Engineer: The target is a transcription regulator AsnC/Lrp ligand binding domain-containing protein.

Target sequence: MTTGSKIPVRIELEAISSHTVERFENSLRKHPEIEECYAVSGKTDYLLYVSVKDIRGYEEIHREVLSRLPGVRKIRADIPLRRVVPF

Starting minibinder: PRNISRAEARALARRIVEEHGPDIDFAELYDIGRENLEEQGYDAEADIPRFMANALDFKDELQ

Computed backbone of the complex, before any changes:
């Protein structure tokens, strides 16, 4: 379906202590499929962009990588359903 | 809410694809999958990727 997608992924940590933050952020370096990570304002602690071919690739990354990141409480992907623009 | 297992996701995906046909569009499949996960007490936000992966695999098997 997709020709390669960057999936936005919202992460909430268990706690916002310096120890938890450091562990989480350091762990991201091991995973080049996580192309970008922003600490963001609002309810979500981090916004990741994960590079995958399709939803099957995302499910594997969710299970093998994201679920195992230290300090993570909640993971929510913004899965593109259809492209509105460009057509 | 509980999380769907691989076996449960495959069974649900098979049922939905068989019910709606292998040509169901991605967005419609997502909406139906999300509704079904919620109705059955799953954490739909966490489980929808596993459902979708299985549903697409089953659609491919029917081609």
């Amino acid at each position: 379906m997709t020709t390669g997608s960057k999936i936005p992924v919202r992460i909430e940590l268990e706690a916002i202590s310096s120890h938890t933050v450091e562990r989480f952020e350091n762990s991201l370096r091991k995973h080049p499929e996580i192309e970008e990570c922003y600490a963001v304002s609002g309810k979500t602690d981090y916004l990741l962009y994960v590079s995958v071919k399709d939803i099957r690739g995302y499910e594997e990354i969710h299970r093998e990588v994201l679920s195992r990141l230290p300090g993570v409480r909640k993971i929510r992907a913004d899965i593109p359903l259809r492209r509105v623009v460009p057509f | 809410p509980r999380n769907i297992s691989r076996a449960e996701a495959r069974a649900l995906a098979r049922r939905i694809v068989e019910e709606h046909g292998p040509d169901i569009d991605f967005a419609e499949l997502y909406d139906i999958g999300r509704e079904n996960l919620e109705e059955q007490g799953y954490d739909a936000e966490a489980d929808i990727p596993r459902f979708m992966a299985n549903a697409l695999d089953f659609k491919d098997e029917l081609q």

Analyst: All structures and outcomes here are model predictions, untested by experiment.

Engineer: What does E45→K/L56→F do to the binder?

Analyst: Predicted binding is much weaker, and the start remains the incumbent. Binder E45 forms a salt bridge with target R76, which lysine would probably repel. The candidate has no reliable pose, however, and either mutation could contribute.

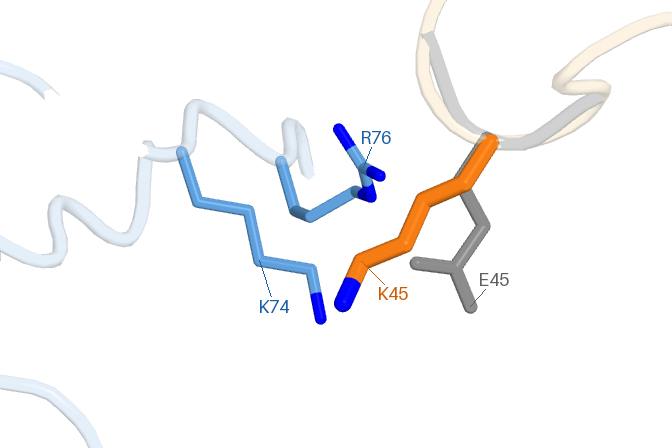
E45→K overlaid on the incumbent's pose near target K74 and R76, with the old side chain gray, the new one orange and target residues blue. In every panel, a dashed line is a polar contact in that particular model; the text counts only contacts that most of the models share.

Engineer: And F26→L/E45→R?

Analyst: This is a far poorer predicted binder. It cannot be placed with confidence, but leucine shrinks a side chain resting on target I79 and L81, and arginine again risks repelling target R76.

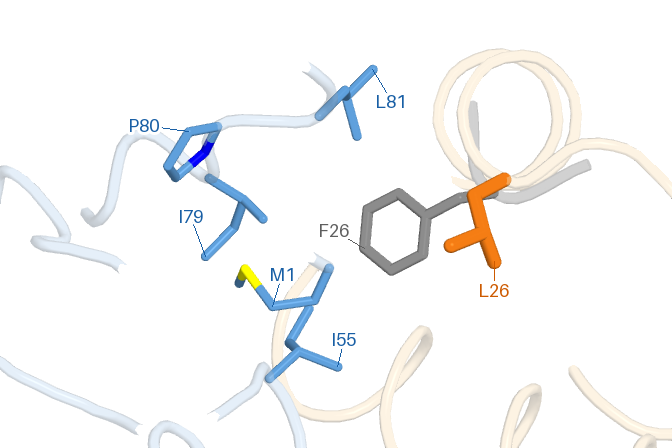
F26→L near target I55, I79 and L81.

Engineer: How about Y30→W/A46→W?

Analyst: Predicted affinity increases greatly, making this the incumbent. Where alanine only grazes target H62, W46 makes a backbone hydrogen bond to it and lies against target H62, S67, V72, R73, K74 and I75. Binder W30 keeps target L81 and adds I79. The broad indole at 46 plausibly supplies most of the gain, though the mutations are not separated here.

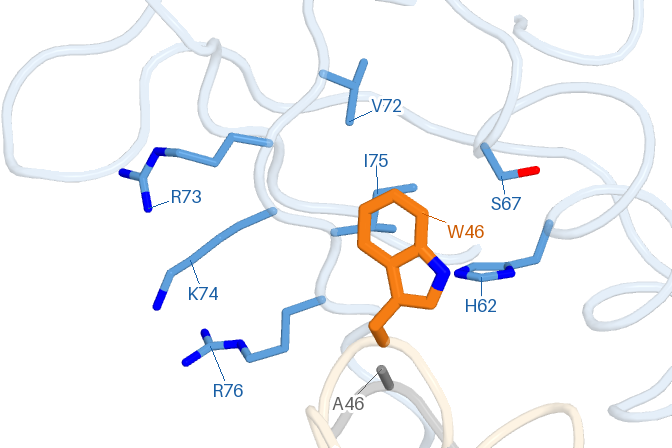
A46→W among target H62, S67 and V72 through R76.

Engineer: What follows from W46→F/A53→G?

Analyst: The pair is predicted to be severely damaging, and no dependable pose emerges. Phenylalanine offers less surface than tryptophan, while glycine removes the methyl touching target E59 and may loosen the binder's third helix.

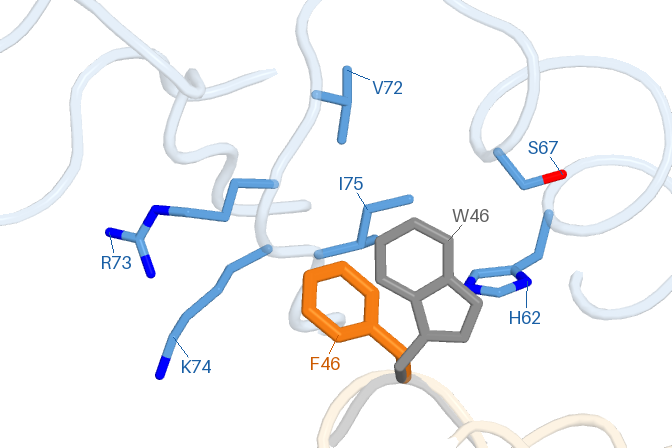
W46→F overlaid on the incumbent's pose near target H62, S67 and I75.

Engineer: What about F26→L/M52→L?

Analyst: Predicted binding is stronger, so both carry forward. In the second helix, L26 keeps target I55 and L81 but gives up I79. Binder L52, like methionine, only brushes target I55, and also grazes I79. Binder L56 now settles on target I55, while W30 loses target I79 and W46 loses target R73. The hydrophobic patch may simply fit better.

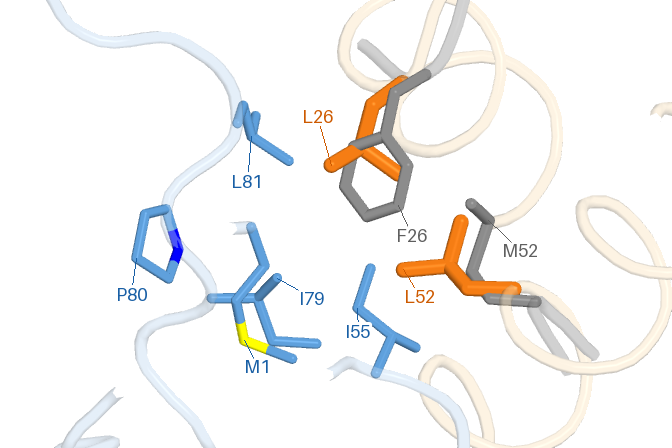
F26→L/M52→L beside target I55, I79 and L81.

Engineer: How does W46→A/L56→A compare?

Analyst: Predicted affinity decreases sharply. Alanine at 46 loses the hydrogen bonding to target H62 and the broad packing around it. Binder A56 retains the backbone hydrogen bond to target R56 but no longer reaches target I55. Both truncations probably leave less surface buried.

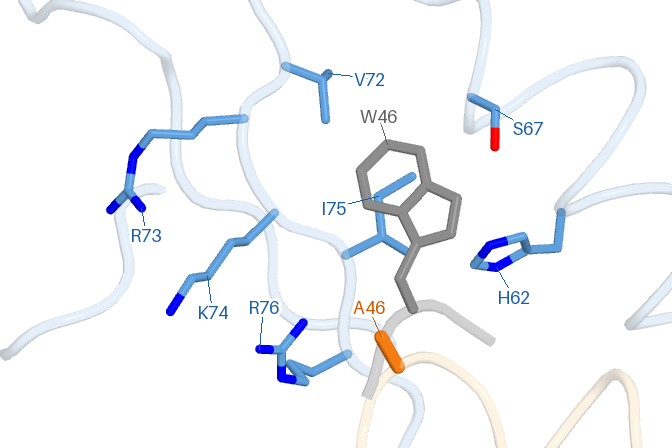
W46→A near target H62, I75 and R76.

Engineer: And L52→F/D57→N?

Analyst: That is computed to be highly unfavorable, with no trustworthy pose. Asparagine lacks the charge that pairs binder D57 with target R56, and phenylalanine might crowd target I55 and I79. Either could be responsible.

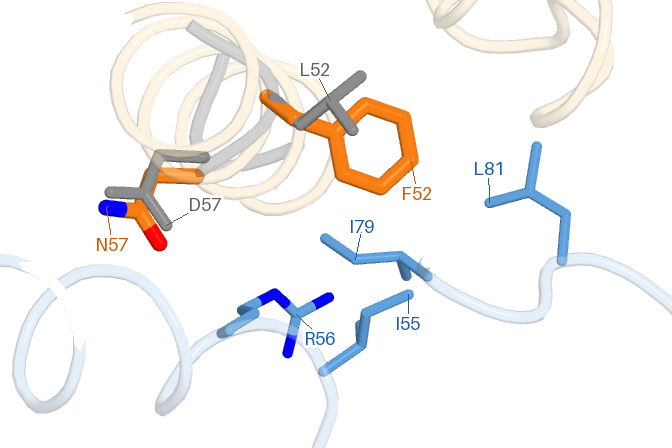
L52→F/D57→N near target I55, R56 and I79.

Engineer: What happens with W46→F/L52→A?

Analyst: Predicted binding is far weaker. Binder F46 keeps the backbone hydrogen bond and touches target H62 and S67, but misses target strand residues V72, K74 and I75. Binder A52 only skims target I55, which L26 now leaves. Tryptophan's reach seems important, although the smaller residue at 52 may also cost something.

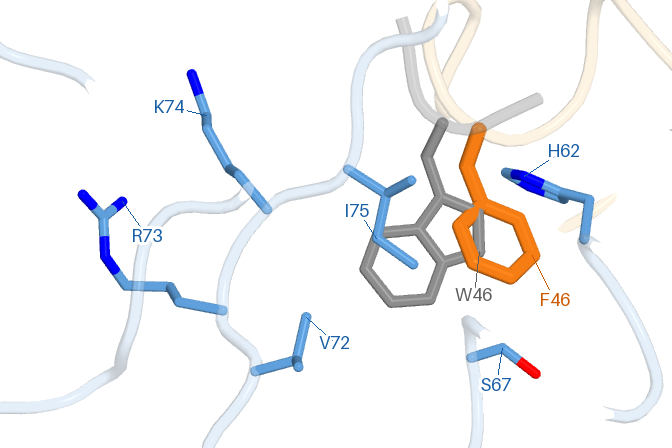
W46→F near target H62, S67, V72, K74 and I75.

Engineer: And with W30→Y/W46→Y?

Analyst: It is a poorer predicted binder, though the drop is less severe. Binder Y30 still rests on target L81. Binder Y46 stays against target H62 and hydrogen bonds to S67, but loses the strand contacts, which its hydroxyl apparently cannot replace.

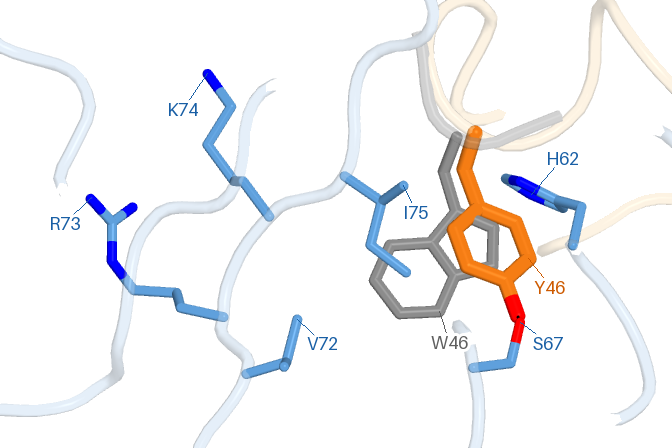
W46→Y near target H62, S67 and V72 through I75.

Engineer: How does E45→Q/L56→K fare?

Analyst: Predicted affinity decreases steeply, and the placement is uncertain. Glutamine cannot form the salt bridge with target R76. Lysine puts a positive charge where leucine covers target I55, close to target R56, so both mutations are plausible culprits.

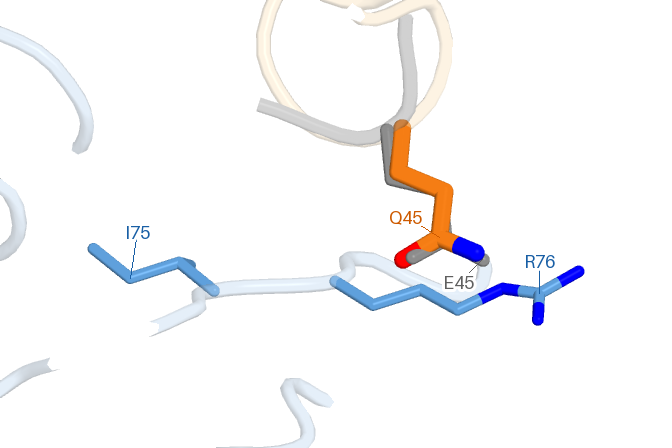
E45→Q beside target I75 and R76.

Engineer: What of W30→L/L56→Y?

Analyst: The pair is predicted to be tolerated, with little change, so the incumbent stays. Binder L30 trades target L81 for I79. Binder Y56 preserves the contact with target I55 and the backbone hydrogen bond to target R56, and adds target M1. This patch seems to accept different hydrophobic arrangements.

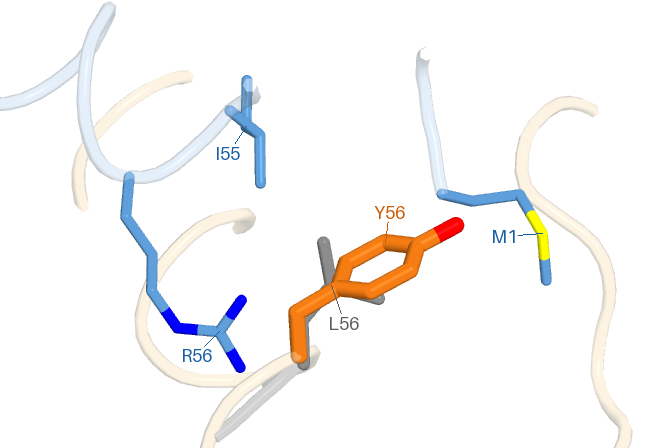
L56→Y near target M1, I55 and R56.

Engineer: And L26→S/L52→I?

Analyst: This candidate is a much poorer predicted binder, without a well-defined pose. Small, polar serine probably cannot cover target I55 and L81 as leucine does, and beta-branched isoleucine may suit the third helix less well.

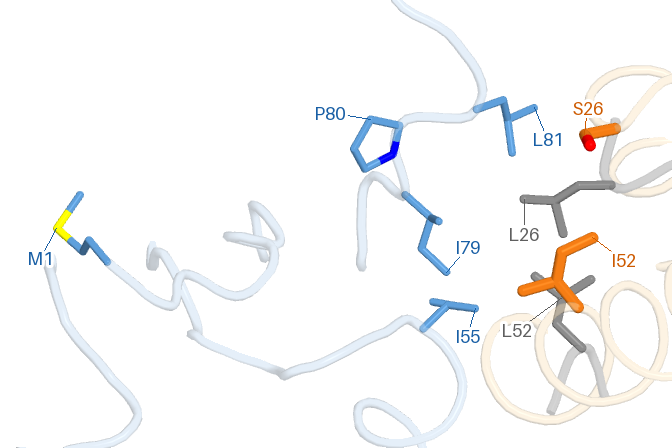
L26→S/L52→I near target I55, I79 and L81.

Engineer: What does W30→Y/E45→D give?

Analyst: A better predicted binder, which becomes the incumbent. Tyrosine, the starting residue at 30, touches target L81 just as tryptophan does. The shorter D45 still lies against target R76 and remains negative, but the salt bridge is gone. These contacts do not explain the gain.

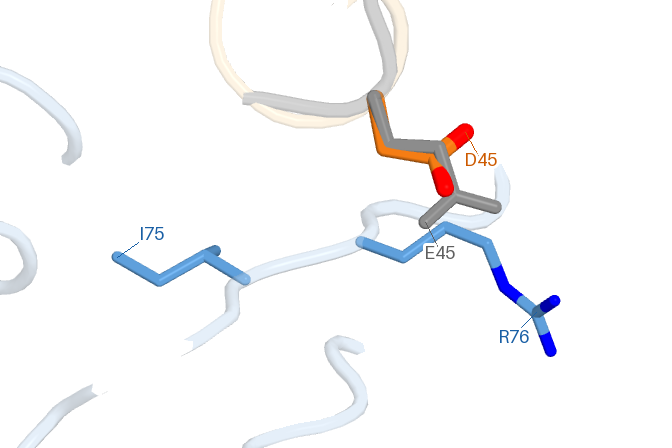
E45→D beside target I75 and R76.

Engineer: How about R6→D/D60→E?

Analyst: Predicted binding is essentially unchanged, and neither is kept. In the first helix, D6 removes a positive charge near target R63 without forming a lasting contact. Binder E60 loses the salt bridge to target R56, and L56 loses its backbone hydrogen bond there. Relief and loss may cancel, or both may matter little.

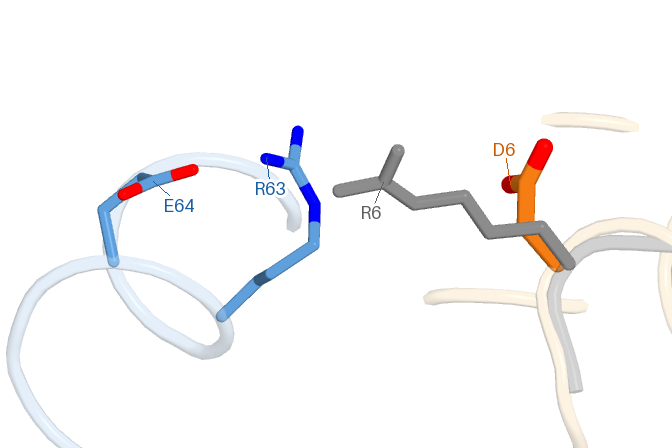
R6→D near target R63 and E64.

Engineer: And R6→E/P49→L?

Analyst: Together they are predicted to be very damaging. Binder E6 gains a salt bridge with target R56, and L49 adds target H62 and I79 to proline's contacts with target Y58 and E59. Yet W46 loses its backbone hydrogen bond to target H62, D45 leaves target R76, and A27 leaves target L81. The bulkier leucine may shift the binder off more valuable contacts.

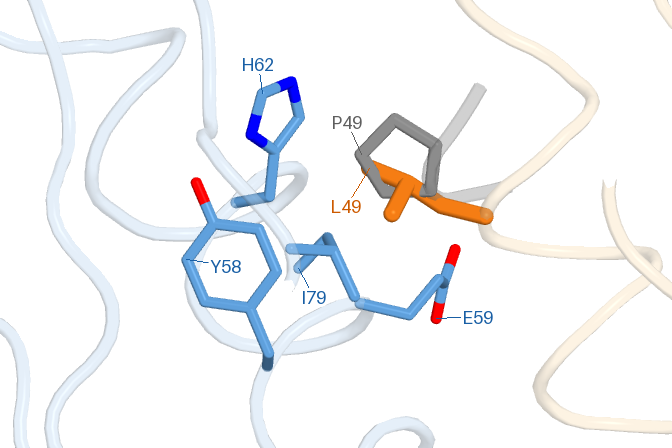
P49→L among target Y58, E59, H62 and I79.

Engineer: What is the effect of R50→K/A53→Y?

Analyst: It is computed to be strongly unfavorable. Arginine's salt bridge with target E59 dwindles to a glancing contact with lysine. Binder Y53 keeps target E59 and adds R56, but W46 no longer packs against target H62. The lost charge pairing, the added bulk or both could account for it.

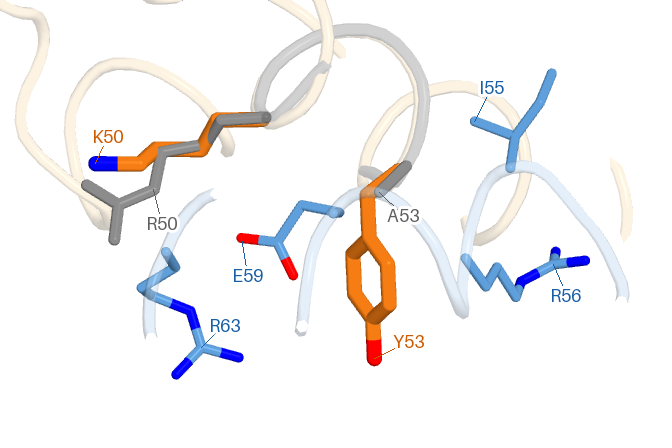
R50→K/A53→Y near target R56, E59 and R63.

Engineer: Which candidate is best overall?

Analyst: The one carrying F26→L/E45→D/A46→W/M52→L relative to the start. It is a far better predicted binder, with a confidently modelled interface.

Its sequence: PRNISRAEARALARRIVEEHGPDIDLAELYDIGRENLEEQGYDADWDIPRFLANALDFKDELQ

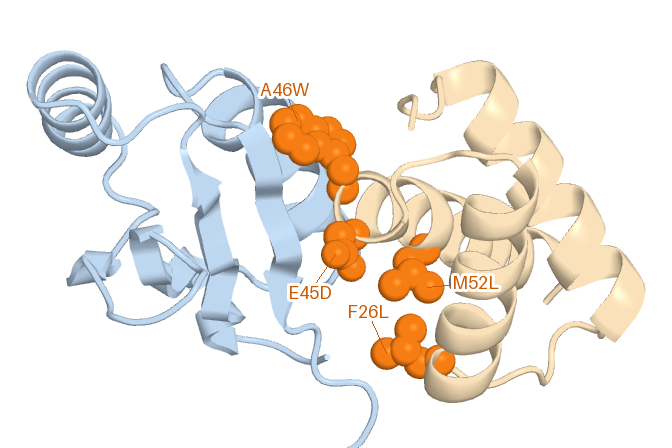
The final complex, with the target pale blue, the binder pale orange and side chains that differ from the start as orange spheres.

Engineer: So what does this target want from a binder?

Analyst: The predictions favor tryptophan at binder position 46, reaching from target H62 and S67 to K74 and I75. Every candidate that shrinks it loses predicted affinity, though always alongside another mutation. They also favor hydrophobic cover over target I55 and L81, best supplied here by leucines at binder 26, 52 and 56 and tyrosine at 30, with some freedom at 30 and 56.

Around that core, the favored design has an acidic residue at 45 beside target R76, arginine at 50 paired with target E59, and aspartates at 57 and 60 paired with target R56, though the bridge from 60 may be dispensable. Binder P49 and A53 stay compact.

As far as paired mutations can show, the predictions argue against positive or neutral replacements at 45, serine at 26, lysine at 50 or 56, losing the charge at 57, and glycine at 53. They also discourage extra bulk at 49 or 53, where new contacts come with a looser hold of W46 on target H62.